User: The target is a fibronectin type-III domain-containing protein from Actinomycetota, possibly just one domain of it.

Target sequence: MLVPPTKPTVALTKSRATISWQFPVGATTPSAFVIERKSGNAWVTVGEVAADKRTFATTVRALGGSAGKSVTVRVVATLGDQRAESPSTTARVPRR

Starting antibody Fv, numbered sequentially along each chain: VH: DVQLKQSGPGLVQPSQSLSITCTVSGFSLSTSNVHWVRQSPGKGLEWLGVINYLGIAQYNAAFISRLTISKDNSKSQVFFKMNSLQANDTGIYYCGRQVVYNSIAYWGQGTSVTVSS VL: DIQMTQTTSSLSASLGDRVTISCRASQDVKKYLNWYQQKPDGTVKLLIYYANNLQSGVPSRFSGSGSGTDYSLTISNLEQEDIATYFCQQYHLDPETFGGGTKLEIK

Predicted complex (target, then binder):
């Protein structure tokens, strides 16, 4: 049974974003981690990384963010048809 | 065995800053996330923030303007600093080590903070 | 913010009883919910993680259940050491939030 990643941490500058997470040792290995952002009531894929990765670098714009606004992200472990979604993290983009 | 030992003052004047050091043993800060939670008579338990294994902090939006969490992995210390304390910030402040499913399995002993008027 | 409600703030029961402590979320928390025990001396201990998983070293008389917005902690065969306040915590959405607590006393 595929387990969810931990709730990610999001580091933001006004233009860049780094998303980081953990995954339990000994759990079923996913084929990938998919990074998603919230858009209204839906989730939109921002990127995908191999199962050995625990970070993803992207832009504030790719997360749907802008200065002073919040972005909401999650990380999804995938294996075949299985999906296990992390809890969501909301972070505010700096105004500077 | 996992331990989190907290320091810091018990009595704080209004508008002053609170600093607490959480010194950990039995695990590495380079592989574990550490949370801060407070308990107050008016609001019960409140999550304040987390610093992750990479040193990236995430804060409760209600505190982000006056709260800084940092760490020194080589000293096994996590630092909590909150500015501009008022009477309603009176409470017990805890650090805690995250384990699976974002659970906080290991808690410090707590730092009792009184903001006198 | 997701509000976590423990409508019973104080509960009194006898040794050997089975008690159930409820926790209701203002929206679906998808089982991202933990249970904690706080002893009178302030010591906090994790009991249940991810709604229904028993933490290592916690007696099997503790169990968790629920999904969606409704969650429960059950303590069977109450013992004197179970005198404590019990809190639920959601971590589905930021900020993470806790229930108001249920104080358990034994008559």
């Amino acid at each position: 049974m595929l387990v969810p990643p931990t709730k990610p941490t999001v580091a933001l500058t006004k233009s860049r974003a780094t998303i980081s997470w953990q995954f339990p040792v000994g759990a079923t290995t996913p084929s990938a981690f998919v990074i998603e952002r919230k858009s209204g009531n839906a989730w939109v894929t921002v990127g995908e990384v191999a199962a050995d990765k625990r970070t993803f670098a992207t832009t504030v714009r790719a997360l749907g963010g802008s200065a002073g606004k919040s972005v909401t992200v999650r990380v999804v472990a995938t294996l075949g048809d299985q999906r296990a979604e992390s809890p969501s993290t909301t972070a505010r983009v700096p105004r500077r | 065995d996992v331990q989190l030992k907290q320091s810091g003052p018990g009595l704080v004047q209004p508008s002053q800053s609170l600093s607490i050091t959480c010194t950990v043993s039995g695990f590495s800060l380079s592989t574990s996330n550490v949370h801060w939670v407070r308990q107050s008579p008016g609001k019960g338990l409140e999550w304040l923030g987390v610093i992750n294994y990479l040193g990236i902090a995430q804060y409760n939006a209600a505190f982000i303007s006056r709260l800084t969490i940092s760490k020194d992995n080589s000293k096994s210390q996590v630092f909590f600093k909150m500015n501009s304390l008022q009477a309603n910030d009176t409470g017990i402040y805890y650090c805690g080590r995250q384990v699976v499913y974002n659970s906080i399995a290991y808690w410090g002993q707590g730092t009792s903070v009184t903001v006198s008027s | 913010d997701i509000q976590m409600t423990q409508t019973t703030s104080s509960l009194s029961a006898s040794l050997g009883d089975r008690v159930t402590i409820s926790c209701r979320a203002s929206q679906d928390v998808k089982k991202y919910l933990n249970w904690y025990q706080q002893k009178p001396d302030g010591t906090v201990k994790l009991l249940i993680y991810y709604a229904n998983n028993l933490q290592s070293g916690v007696p099997s008389r503790f169990s968790g259940s629920g999904s969606g917005t409704d969650y429960s902690l059950t303590i069977s065969n109450l013992e004197q050491e179970d005198i404590a306040t019990y809190f639920c915590q959601q971590y589905h959405l930021d900020p993470e939030t806790f229930g108001g607590g249920t104080k358990l006393e034994i008559k």

Model: Every structure and binding outcome here is a prediction, with no affinity measurements behind it.

User: What happens with L:Asp94Trp?

Model: Predicted binding is much weaker. In CDR-L3, L:Asp94 forms a salt bridge with target Lys7 and a hydrogen bond to the backbone of target Thr90. With tryptophan, the model cannot place the binder reliably, so the new contacts are unknown. Trading a small acid for a bulky, neutral ring probably costs both polar interactions.

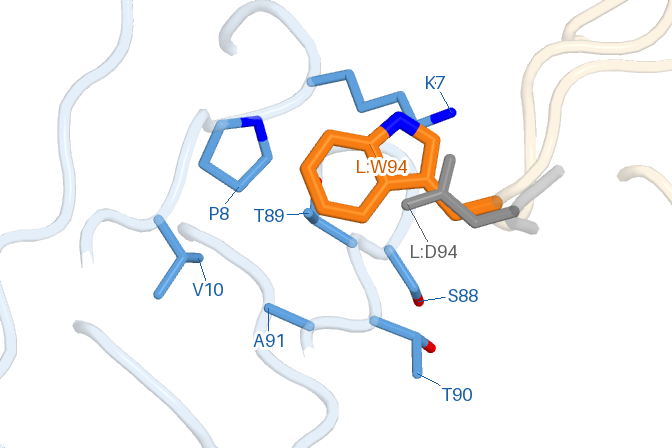
L:Asp94Trp is overlaid on the earlier pose near target Lys7 and Thr90, with the old side chain gray, the new one orange and target residues blue. Throughout, dashed lines are the polar contacts of just the one model drawn; the text goes by what most predictions agree on, which may be fewer bonds.

User: What about H:Tyr53Phe?

Model: The calculation strongly disfavors it. H:Tyr53, in CDR-H2, hydrogen-bonds to the backbone of target Trp21 and rests against Gln22. Phenylalanine lies against target Ser20 and Gln22 but makes no hydrogen bond. Since the two residues differ only by a hydroxyl, that group appears to matter greatly.

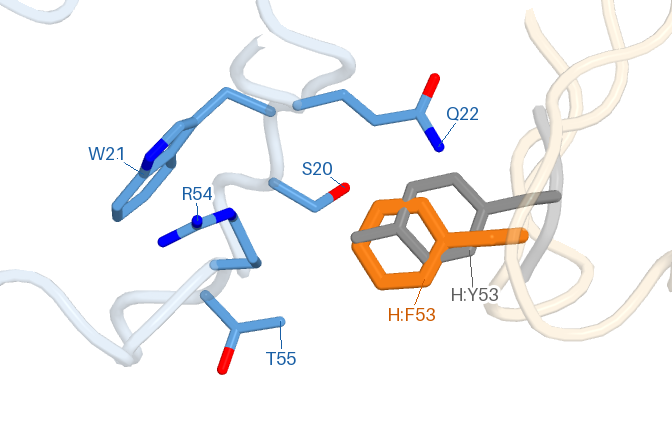
H:Tyr53Phe is shown with target Ser20, Trp21 and Gln22.

User: How does H:Asn33Ala fare?

Model: It is a poorer predicted binder. H:Asn33, in CDR-H1, only grazes target Gln22, and alanine has no lasting contact with the target. So faint a contact hardly explains the loss, though the asparagine may help support the neighboring loops.

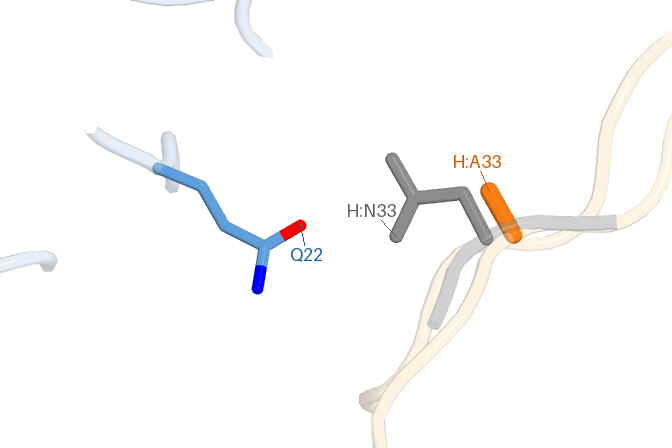
H:Asn33Ala is shown with target Gln22.

User: And L:Leu93Ser?

Model: Predicted binding is stronger, and this variant becomes the parent sequence. L:Leu93, in CDR-L3, brushes target Lys7 and Ser88, while serine brushes only Ser88. Elsewhere, H:Gln58 gains a hydrogen bond to the backbone of target Thr90. Removing a hydrophobic side chain that has little to do may let the interface settle, so the benefit could be indirect.

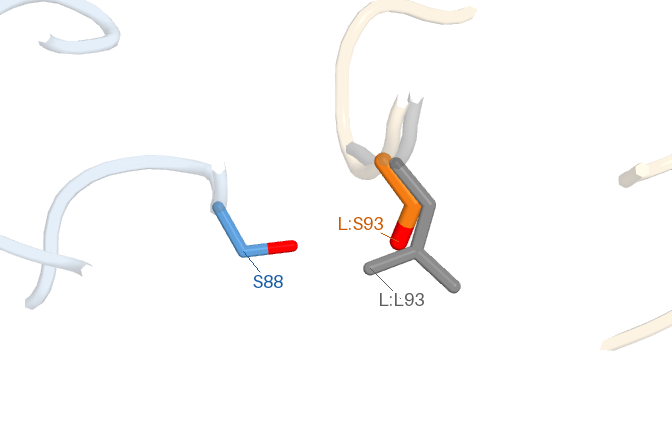
L:Leu93Ser is shown with target Ser88.

User: What does H:Tyr53Asp do to that parent sequence?

Model: It is predicted to destabilize the complex considerably. Aspartate loses the hydrogen bond to target Trp21 and scarcely reaches Gln22. Nearby, H:Asn52 gains a hydrogen bond to target Thr9, while H:Ile56 loses its packing there. A short, charged side chain seems unable to replace either tyrosine's reach or its ring surface.

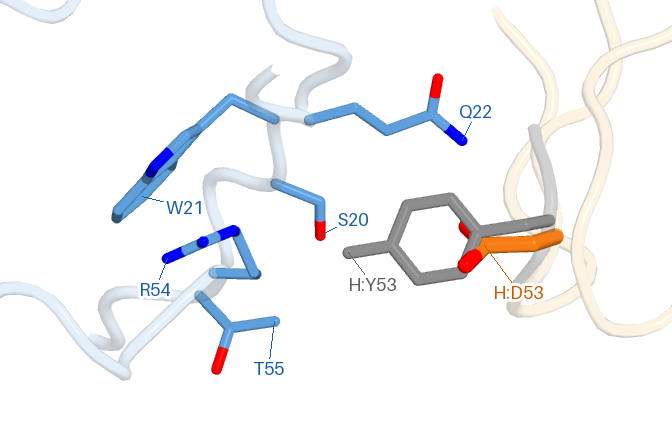
H:Tyr53Asp is shown with target Ser20, Trp21 and Gln22.

User: What comes of H:Gln58Lys?

Model: The variant is far less likely to bind, by the model. H:Gln58, in CDR-H2, hydrogen-bonds to the backbone of target Val10 and Thr90 and lies against Thr89. The lysine variant yields no trustworthy binding arrangement. An amide can both donate and accept hydrogen bonds, which suits exposed strand backbone, whereas lysine only donates and may bring unwelcome charge near target Lys7.

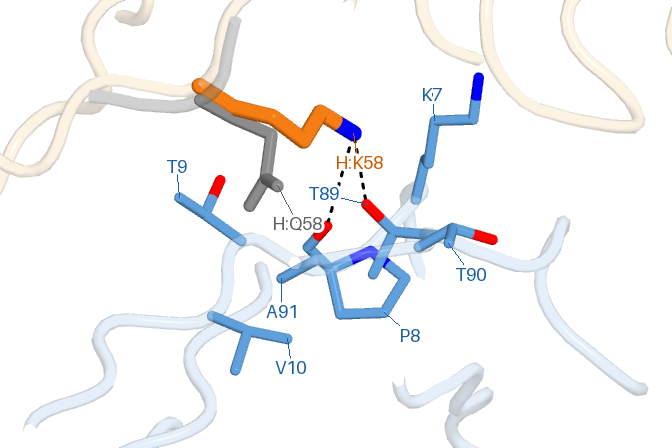
H:Gln58Lys is shown with target Lys7, Val10, Thr89 and Thr90.

User: How about H:Asn102Leu?

Model: Predicted binding becomes much weaker. H:Asn102, in CDR-H3, sits against target Lys7 and hydrogen-bonds to its backbone, whereas leucine keeps no persistent contact. Other contacts shift: H:Asn52 and H:Gln58 engage target Thr9 as H:Ile56 leaves it, and H:Val100 meets target Pro24. Leucine is similar in size but nonpolar, so the missing amide is the likely cause.

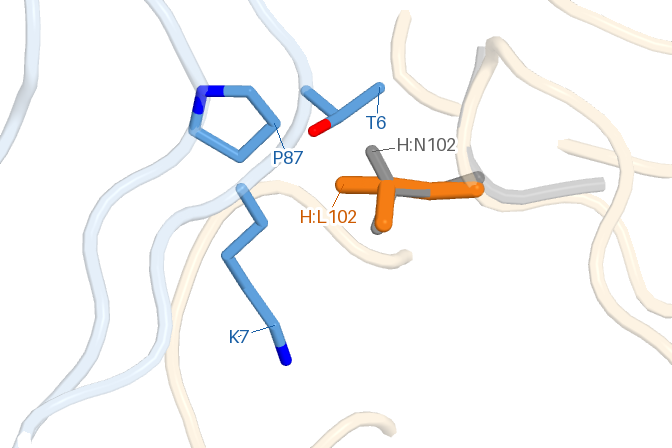
H:Asn102Leu is shown with target Thr6, Lys7 and Pro87.

User: What is the outcome for H:Tyr53Trp?

Model: The calculation disfavors it. Tryptophan spreads across target Ser20, Trp21 and Gln22 but lacks tyrosine's backbone hydrogen bond. H:Gln58 also gains packing against target Thr9 and loses its bond to Thr90. The penalty is milder than with phenylalanine or aspartate, suggesting that a broader ring partly makes up for the hydroxyl.

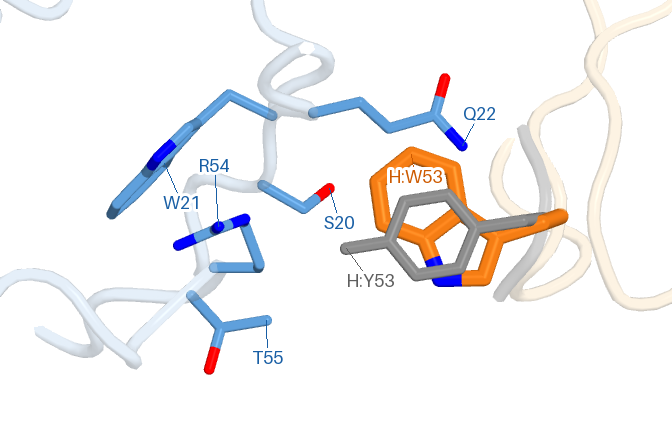
H:Tyr53Trp is shown with target Ser20, Trp21 and Gln22.

User: Does H:Thr31Pro change anything?

Model: Predicted binding is about the same, so the edit is not carried forward. This CDR-H1 position hydrogen-bonds to target Gln22 through its own backbone, and proline preserves that. H:Asn33 gains a hydrogen bond to target Gln22 while H:Gln58 loses the one to Thr90, changes that may offset each other.

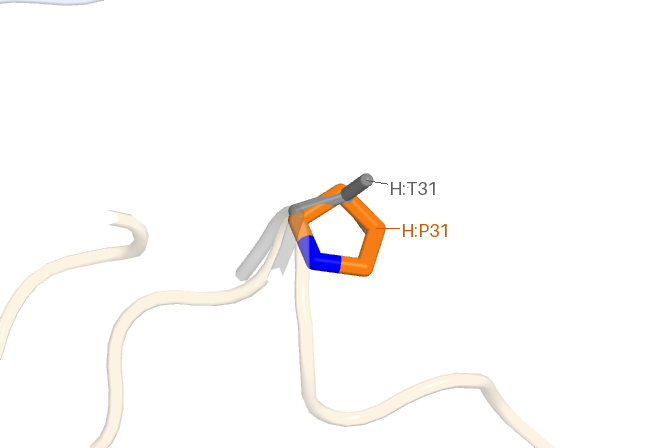
H:Thr31Pro is shown with no target residue close enough to be drawn.

User: And H:Tyr53Lys?

Model: It is a far poorer predicted binder. Lysine makes only glancing contact with target Gln22, and the bond to Trp21 is gone. Hydrogen bonds also vanish between H:Thr31 and target Gln22, H:Asn52 and target Ser20, and H:Gln58 and target Thr90. A flexible, charged chain apparently cannot hold this region in place as tyrosine does.

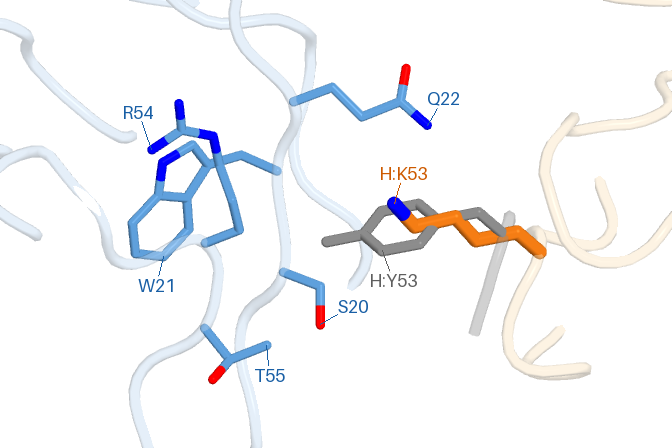
H:Tyr53Lys is shown with target Ser20, Trp21 and Gln22.

User: What does the step to H:Gln58Asn give?

Model: It is predicted to stabilize the complex, and it joins L:Leu93Ser in the parent sequence. Asparagine keeps the hydrogen bond to the backbone of target Val10, gives up the contacts with Thr89 and Thr90, and nestles against Thr9. Unlike lysine, it retains a neutral amide, and its shorter reach may fit the Thr9–Val10 strand more snugly.

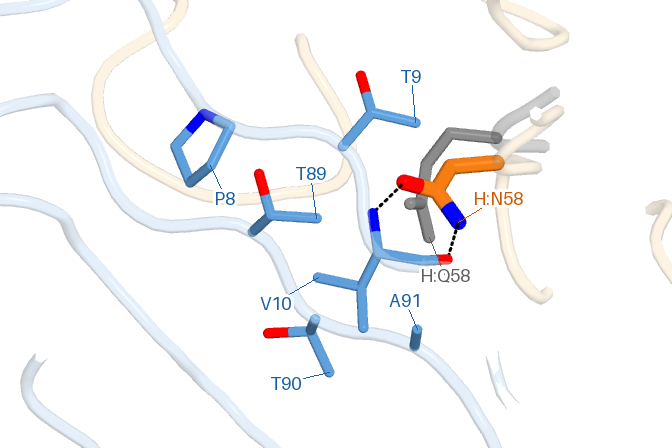
H:Gln58Asn is shown with target Thr9, Val10, Thr89 and Thr90.

User: How does L:His92Ser compare?

Model: The calculation shows no clear preference, so histidine stays. L:His92, in CDR-L3, makes a backbone-to-backbone hydrogen bond with target Ser88. Serine keeps it and adds further bonding from its own backbone to Ser88. With the main chain making the contact, the histidine ring seems dispensable.

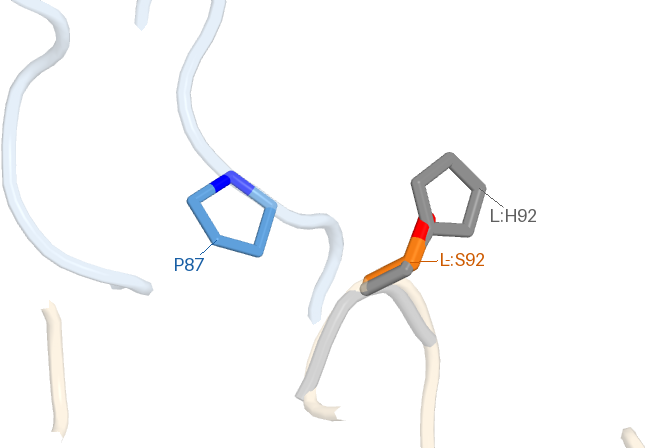
L:His92Ser is shown with target Pro87.

User: What about H:Val100Met?

Model: The variant is about as likely to bind, by the model, and is not adopted. H:Val100, in CDR-H3, has no regular contact with the target. The longer methionine reaches target Pro24, but neighboring H:Tyr101 loses its packing against target Pro4. The hydrophobic gain and loss plausibly cancel.

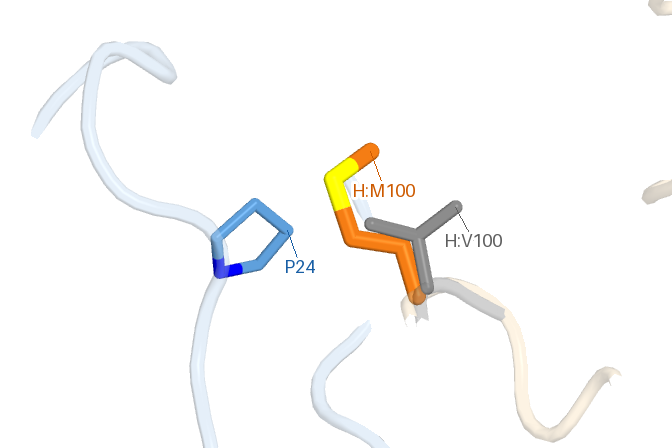
H:Val100Met is shown with target Pro24.

User: And L:His92Asn?

Model: Predicted binding is essentially unchanged, and the parent sequence stands. Asparagine preserves the main-chain hydrogen bond with target Ser88, as serine does. This again suggests that the backbone's position counts for more than the side chain.

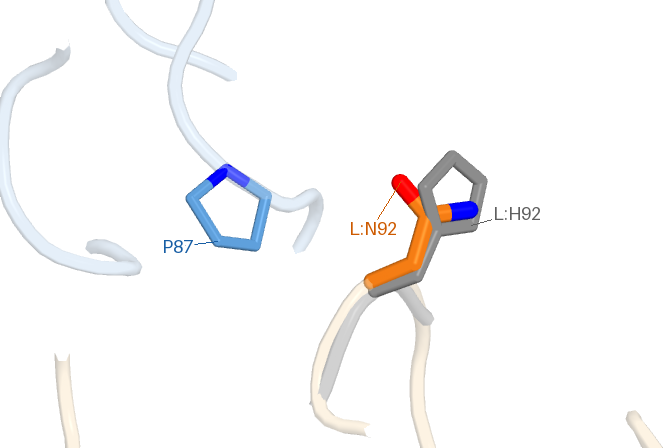
L:His92Asn is shown with target Pro87.

User: What happens with H:Asn52Ser?

Model: The calculation favors it, and it enters the parent sequence. H:Asn52, in CDR-H2, leans on target Thr9 and hydrogen-bonds to Ser20. Serine keeps the Thr9 contact without that bond, and H:Ile56 gains packing against target Val10. The smaller residue may let the loop sit closer to the strand, outweighing the lost hydrogen bond.

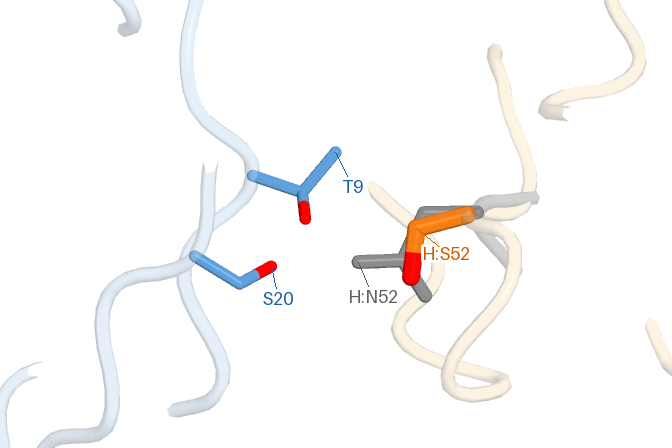
H:Asn52Ser is shown with target Thr9 and Ser20.

User: Which design is best overall?

Model: The one carrying L:Leu93Ser/H:Gln58Asn/H:Asn52Ser. Its predicted binding is much stronger than that of the starting design, and its interface is modelled with confidence.

Final sequence: VH: DVQLKQSGPGLVQPSQSLSITCTVSGFSLSTSNVHWVRQSPGKGLEWLGVISYLGIANYNAAFISRLTISKDNSKSQVFFKMNSLQANDTGIYYCGRQVVYNSIAYWGQGTSVTVSS VL: DIQMTQTTSSLSASLGDRVTISCRASQDVKKYLNWYQQKPDGTVKLLIYYANNLQSGVPSRFSGSGSGTDYSLTISNLEQEDIATYFCQQYHSDPETFGGGTKLEIK

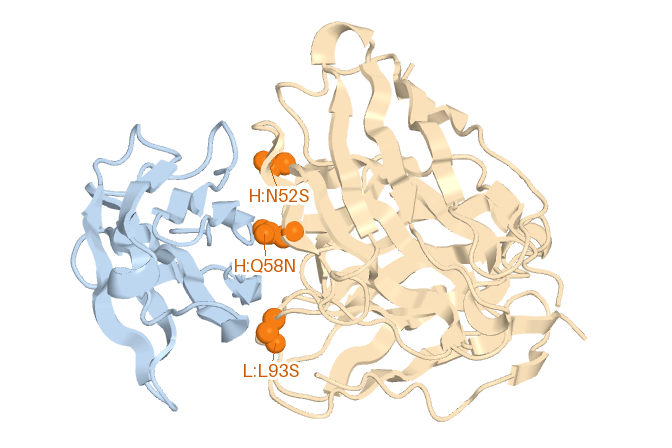
The final complex is shown with the target pale blue, the binder pale orange and the side chains that differ from the start as orange spheres.

User: What does this target want from a binder?

Model: The predictions favor polar side chains that reach its exposed backbone: tyrosine at H:53 for target Trp21, asparagine at H:102 for target Lys7, and a short amide at H:58 for target Val10. They also favor aspartate at L:94, which bonds to the backbone of target Thr90 and, with L:Glu96, pairs with the charge of Lys7. Serine is preferred to the larger starting residues at H:52 and L:93.

Around these, H:Ile56 covers the target strand from Thr9 to Ala11, H:Tyr101, L:Tyr32 and L:Tyr91 lie against target Pro4 or Pro87, and L:Lys30 pairs with target Glu85, though none of these binder positions is varied here. H:31, H:100 and L:92 tolerate the replacements tried without a predicted gain.

The predictions argue against removing the H:Tyr53 hydroxyl, placing charge at H:53 or lysine at H:58, putting hydrophobic residues at H:102 or L:94, and trimming H:Asn33 to alanine.